The starting design was a 64-residue minibinder with two helices, modelled against arthropod eukaryotic translation initiation factor eIF1.

Target sequence: MSIQNLNTFDPFADAIKGADYDVQDGLVHIRIQQRNGRKTLTTVQGLSAEYDLKKIVRACKKEFACNGTVIEHPEYGEVLQLQGDQRENICQWLTKSGLAKPEQLKVHGF

Starting binder: PPPPAAAGGPYGSPAENAMVAELYTQILAHLRREAVRYAGDPERRGEALRHIRTLEEFLPRYQQ

Predicted structure:
Amino acid sequence: MSIQNLNTFDPFADAIKGADYDVQDGLVHIRIQQRNGRKTLTTVQGLSAEYDLKKIVRACKKEFACNGTVIEHPEYGEVLQLQGDQRENICQWLTKSGLAKPEQLKVHGF
Amino acid sequence: PPPPAAAGGPYGSPAENAMVAELYTQILAHLRREAVRYAGDPERRGEALRHIRTLEEFLPRYQQ
């Protein structure tokens, strides 16, 4: 009984990895894009595929009072795009809601 | 913008609210599984329980 991972078929092996507690497989990459220096966009990539990004963007628009959309990236698939510099807001929201742990968040420098 | 009458309100239309409520319900299900999984780790379980509490405060706003 205690000799094995009877839950090896657990689709949440990420939680086991996370413990070694790294509950995040795949980091959530938060990037800032500044075109012409004044138009800031925040992109969020790597959120769990279980969650519908359209629902996530609607939640973000309400919680951050910003515009947002889901875009398709040729390599990364659907990516959340928020208007403005939302790095602080998205990090706080993801961690407060439990969608991501702080250690899963990779904020890319410019 | 969405149709004016259907989209009005502090949190959007009923359909938009339902989408967010479904998301939060899905996150809550994940967090509750984490709280069970981390029963032997009070720090991790406490974090999961705090996130659950946060979402349980927000969710009713989208279920109106």

The binder's first helix made most of the interface. Its E16 formed salt bridges with target R58 and K62, and its E22 with target K55. Binder M19, V20, L23 and I27 lay along a surface formed by target Y51, K54, K55, I56, R58, A59 and L99. Binder Y24 hydrogen-bonded to target E63 and W93, and binder Q26 to the backbone of target E50. From the second helix, H51 and L55 met the target stretch from T95 to G98, while E47 paired with target K101 and Y62 with target E63.

All structures and outcomes here come from prediction, not from measurement. Each variant was made from, and compared with, the best design so far, called the incumbent.

## Variant 1: L23T

L23T, in the first helix, was predicted to be severely damaging. The leucine had rested against target Y51, K55 and I56, and with threonine the model found no reliable placement for the binder. A shorter, more polar side chain probably could not cover this nonpolar patch.

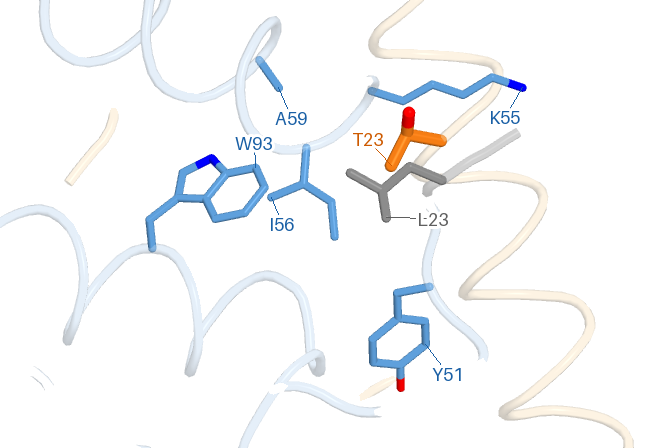
L23T with target Y51, K55, I56, A59 and W93, showing the old side chain in gray, the new one in orange and target residues in blue. These views use one predicted model apiece and draw its polar contacts as dashes; only those that persist from model to model count as bonds in the text.

## Variant 2: R37F

With R37F, computed binding fell sharply. This first-helix arginine had only grazed target A15, yet replacing its charge with an aromatic ring left the binder without a dependable pose. So slight a contact did not explain the loss.

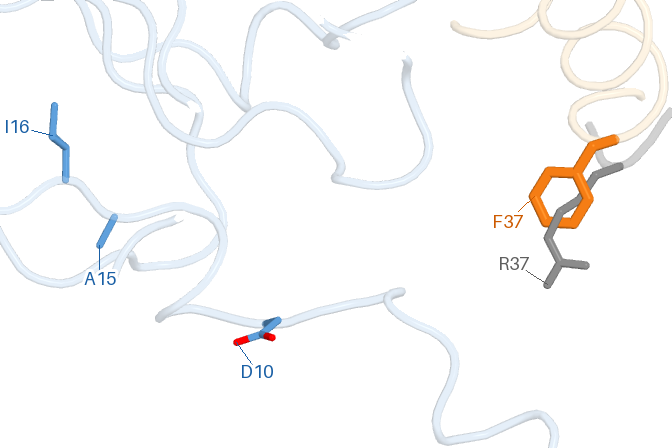
R37F with target D10, A15 and I16.

## Variant 3: L31H

The L31H variant was predicted to bind much more tightly and became the incumbent. Leucine at this first-helix position had scarcely reached target S97 and G98, whereas histidine hydrogen-bonded to the S97 backbone and lay against G98. Exposed backbone offers polar partners that leucine cannot use, which plausibly explained the gain. Elsewhere, target K62 traded its salt bridge with binder E16 for contacts with binder Y11 and N17, and binder H51 stopped resting against target K96.

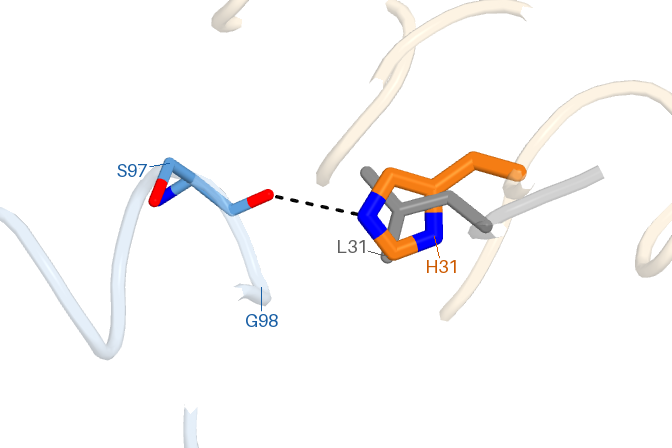
L31H with target S97 and G98.

## Variant 4: Q26E

Q26E was predicted to be tolerated, with no clear change, and was not kept. The first-helix glutamine had bonded to the backbone of target E50 and leaned on Y51. Glutamate instead formed a salt bridge with target K55, while binder Y11 and N17 lost contacts with target K62. The new charge pair may have offset these losses.

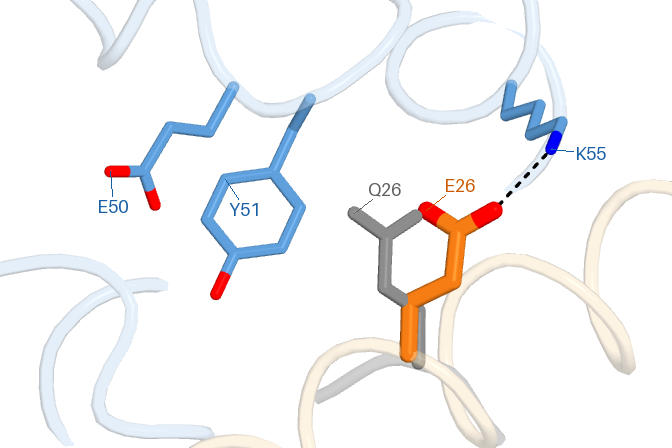
Q26E with target E50, Y51 and K55.

## Variant 5: Y24I

Computed binding went down with Y24I. From the first helix, tyrosine had hydrogen-bonded to target E63 and W93, but isoleucine held no consistent contact. It lacks both the hydroxyl and the reach of the ring, and either could have mattered.

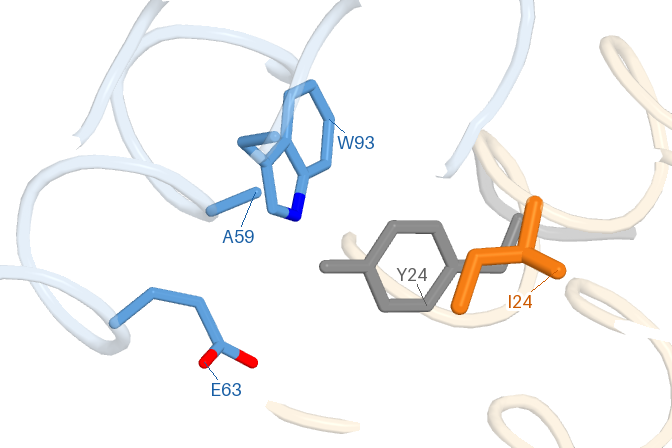
Y24I with target A59, E63 and W93.

## Variant 6: N17Y

N17Y was predicted to stabilize the complex and joined L31H in the incumbent. The asparagine, early in the first helix, had hydrogen-bonded to target K62, and tyrosine lay against that lysine instead. K62 also regained its salt bridge with binder E16 and lost its packing with binder Y11. A ring alongside the lysine's hydrocarbon stem may have helped position its charged tip.

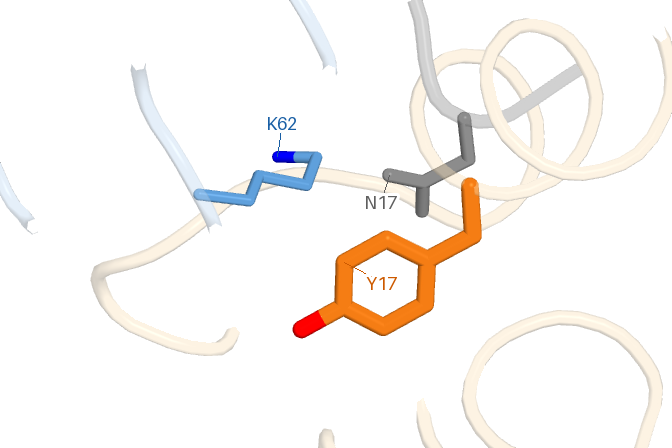
N17Y with target K62.

## Variant 7: L23F

The L23F variant was predicted to bind more weakly. Phenylalanine kept leucine's contacts with target K55 and I56 but left Y51 for A59 and W93, and the pose shifted. Binder Q26 gained a hydrogen bond to target K55, but that lysine lost its contacts with binder M19 and E22, and binder E16 no longer lay against target R58. The ring seemed too bulky to fit without disturbing its neighbours.

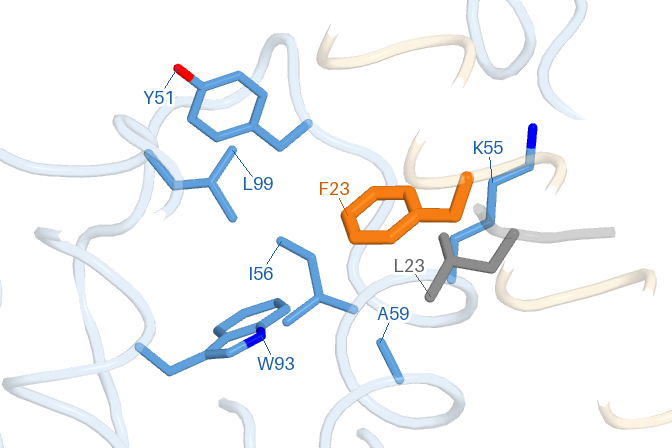
L23F with target Y51, K55, I56, A59, W93 and L99.

## Variant 8: L23S

By the model, L23S made the design far less likely to bind. Where leucine had covered target Y51, K55 and I56, serine gave no trustworthy arrangement of the complex. Together with threonine and phenylalanine, this suggested a need for a leucine-sized hydrophobe, with extra bulk less costly than a small polar group.

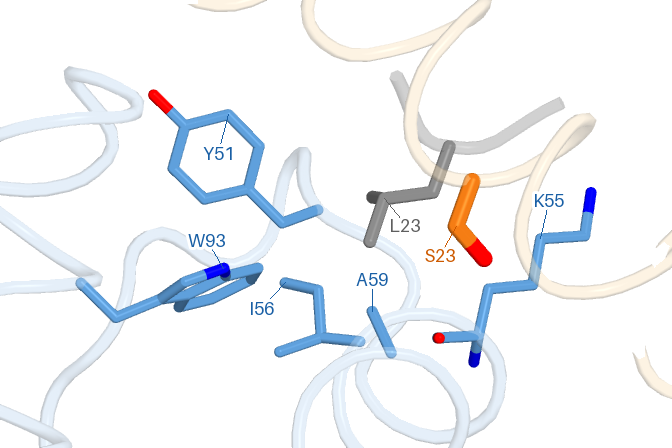
L23S with target Y51, K55, I56, A59 and W93.

## Variant 9: V20L

V20L was predicted to destabilize the complex greatly. The first-helix valine had sat against target R58 and A59, and the leucine variant could not be placed with confidence. Helices can approach closely over an alanine, so there may have been no room for a longer side chain.

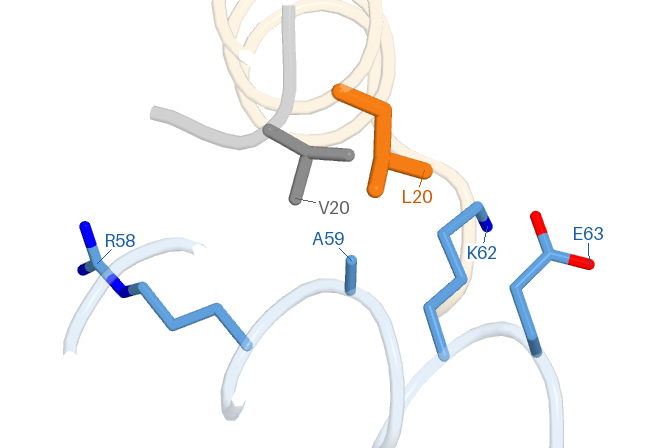
V20L with target R58, A59, K62 and E63.

## Variant 10: L55F

L55F, in the second helix, sent computed binding steeply down. Leucine had rested on target S97, and phenylalanine left the binder's position uncertain. A rigid ring facing so small a residue may have held the two surfaces apart.

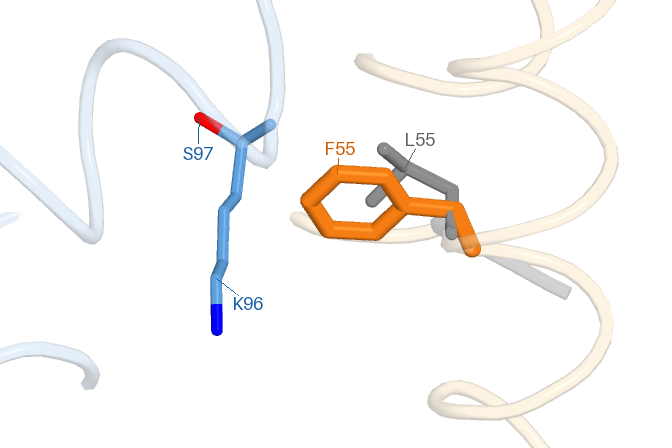
L55F, laid onto the earlier design's pose, with target K96 and S97.

## Variant 11: H51T

The H51T mutation was predicted to be damaging. The second-helix histidine had hydrogen-bonded to the backbone of target K96 and covered S97 and G98, all of which threonine only brushed, probably because it was too short. Binder H31 also moved its hydrogen bond from the backbone of target S97 to that of G98.

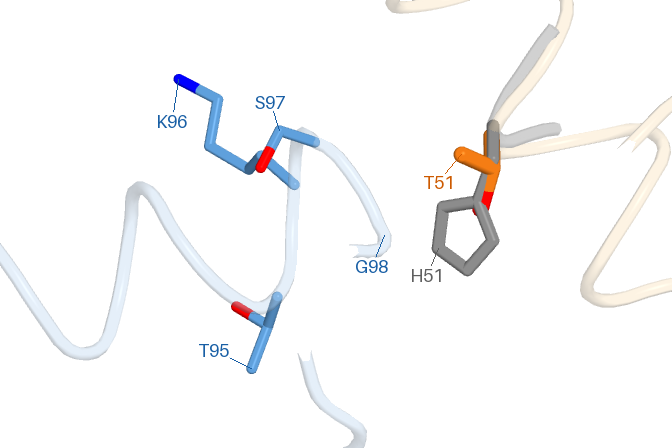
H51T with target T95, K96, S97 and G98.

## Variant 12: Y11N

Y11N left computed binding about level, and the incumbent stood. This loop tyrosine had used its backbone to hydrogen-bond to target K62, whereas asparagine made only glancing contact there. That bond apparently contributed little.

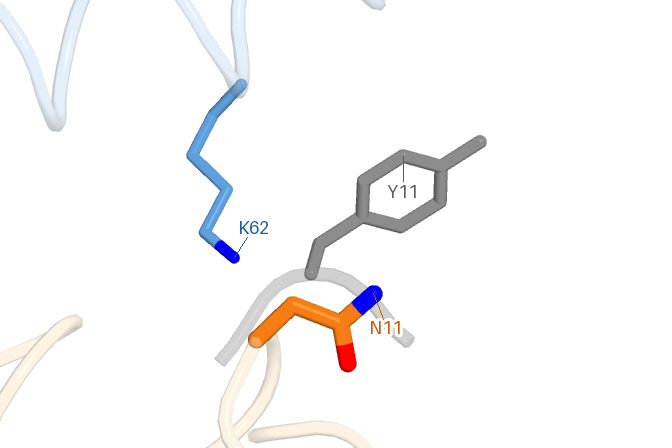
Y11N, with the old binder laid onto the new pose, and target K62.

## Variant 13: R33E

R33E was predicted to be neutral and was not carried forward. Neither side chain at this first-helix position kept a stable contact with the target, which probably explained why even a charge reversal was tolerated.

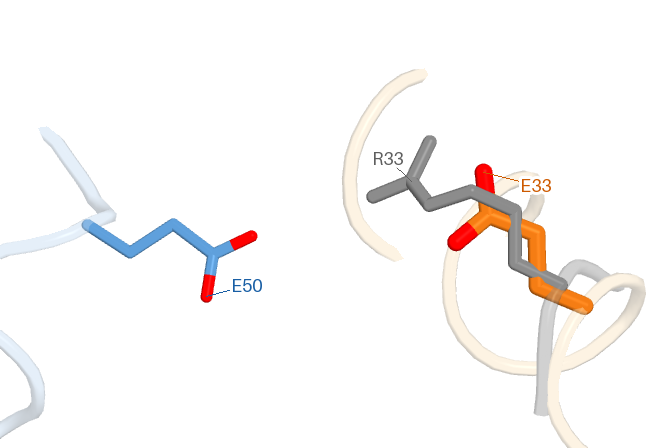
R33E with target E50.

## Variant 14: Q26M

Weaker binding was predicted for Q26M. Methionine preserved glutamine's contact with target Y51 but lost the hydrogen bond to the E50 backbone. Since glutamate had been tolerated here while forming a salt bridge, the position seemed to favor some polar interaction over nonpolar contact alone.

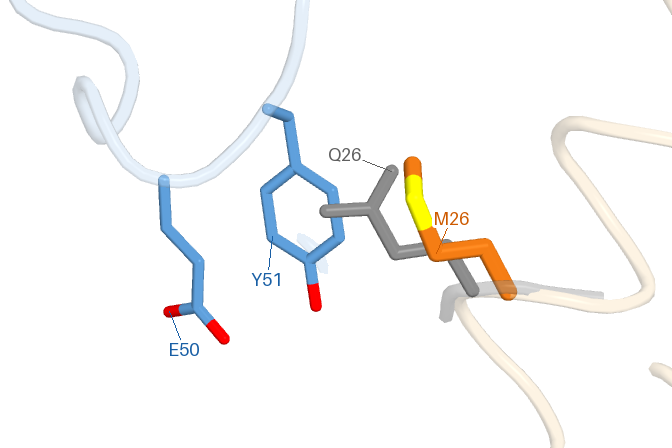
Q26M with target E50 and Y51.

## Variant 15: F58W

F58W was predicted to be advantageous and entered the incumbent alongside L31H and N17Y. The second-helix phenylalanine had only skimmed target W93, whereas tryptophan settled against W93, K96 and S97. Binder Y24 also regained contact with target A59. The larger ring system probably filled a gap between the proteins.

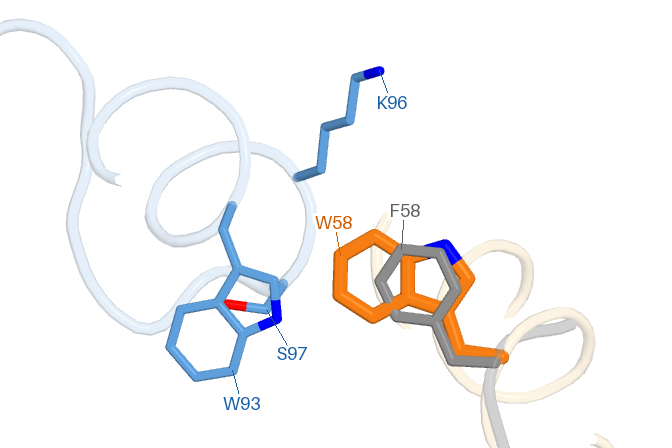
F58W with target W93, K96 and S97.

## Variant 16: H30R

With H30R, the design was about as likely to bind as before, by the model, and the mutation was not retained. The first-helix histidine had hardly met target Y51, while arginine hydrogen-bonded to Y51 and to the backbone of target G98. The added bonds brought no evident benefit, perhaps because ordering a flexible, well-hydrated side chain has its own cost.

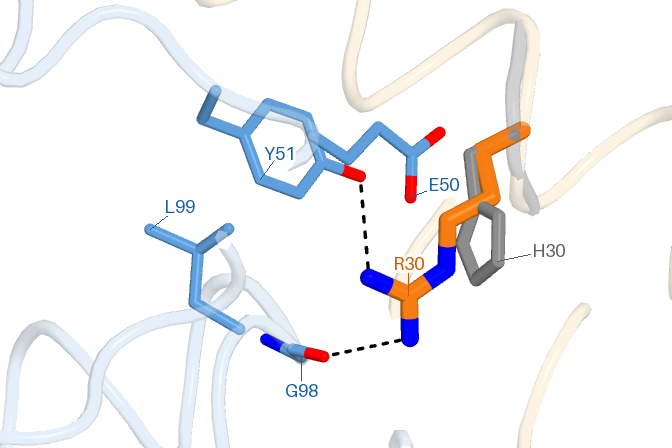
H30R with target E50, Y51, G98 and L99.

## The final design and what the predictions favor

The best design carried N17Y, L31H and F58W, and was predicted to bind much more tightly than the start, with a confidently modelled interface.

Final binder: PPPPAAAGGPYGSPAEYAMVAELYTQILAHHRREAVRYAGDPERRGEALRHIRTLEEWLPRYQQ

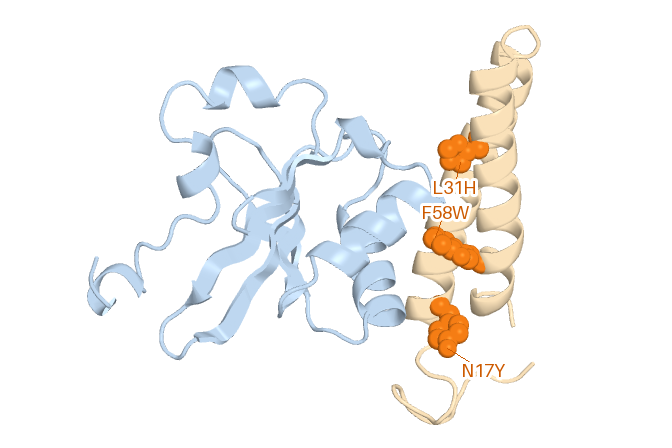
The final complex, with the target in pale blue, the binder in pale orange and the side chains changed by N17Y, L31H and F58W as orange spheres.

The predictions favored a closely fitted nonpolar core, with binder V20 against target R58 and A59, binder L23 among target Y51, K55, I56 and W93, and binder L55 on target S97. Large aromatics suited other sites: binder Y17 along target K62, binder Y24 bonded to target E63 and W93, and binder W58 over target W93, K96 and S97.

Around that core, the model favored polar side chains able to reach the target's backbone, namely histidines at binder positions 31 and 51 and glutamine at 26, where a salt-bridging glutamate was also tolerated. Binder E16 and E22 complemented the target's basic helix, and binder M19, I27, T54 and Y62 completed the interface, although none of these was varied.

By these predictions, the changes to avoid were extra bulk at binder positions 20, 23 and 55, small polar residues at 23, shorter side chains at 24 and 51, and a nonpolar residue at 26. Phenylalanine at 37 was also strongly disfavored, for no clear structural reason, while the mutations tried at 11, 30 and 33 made little computed difference.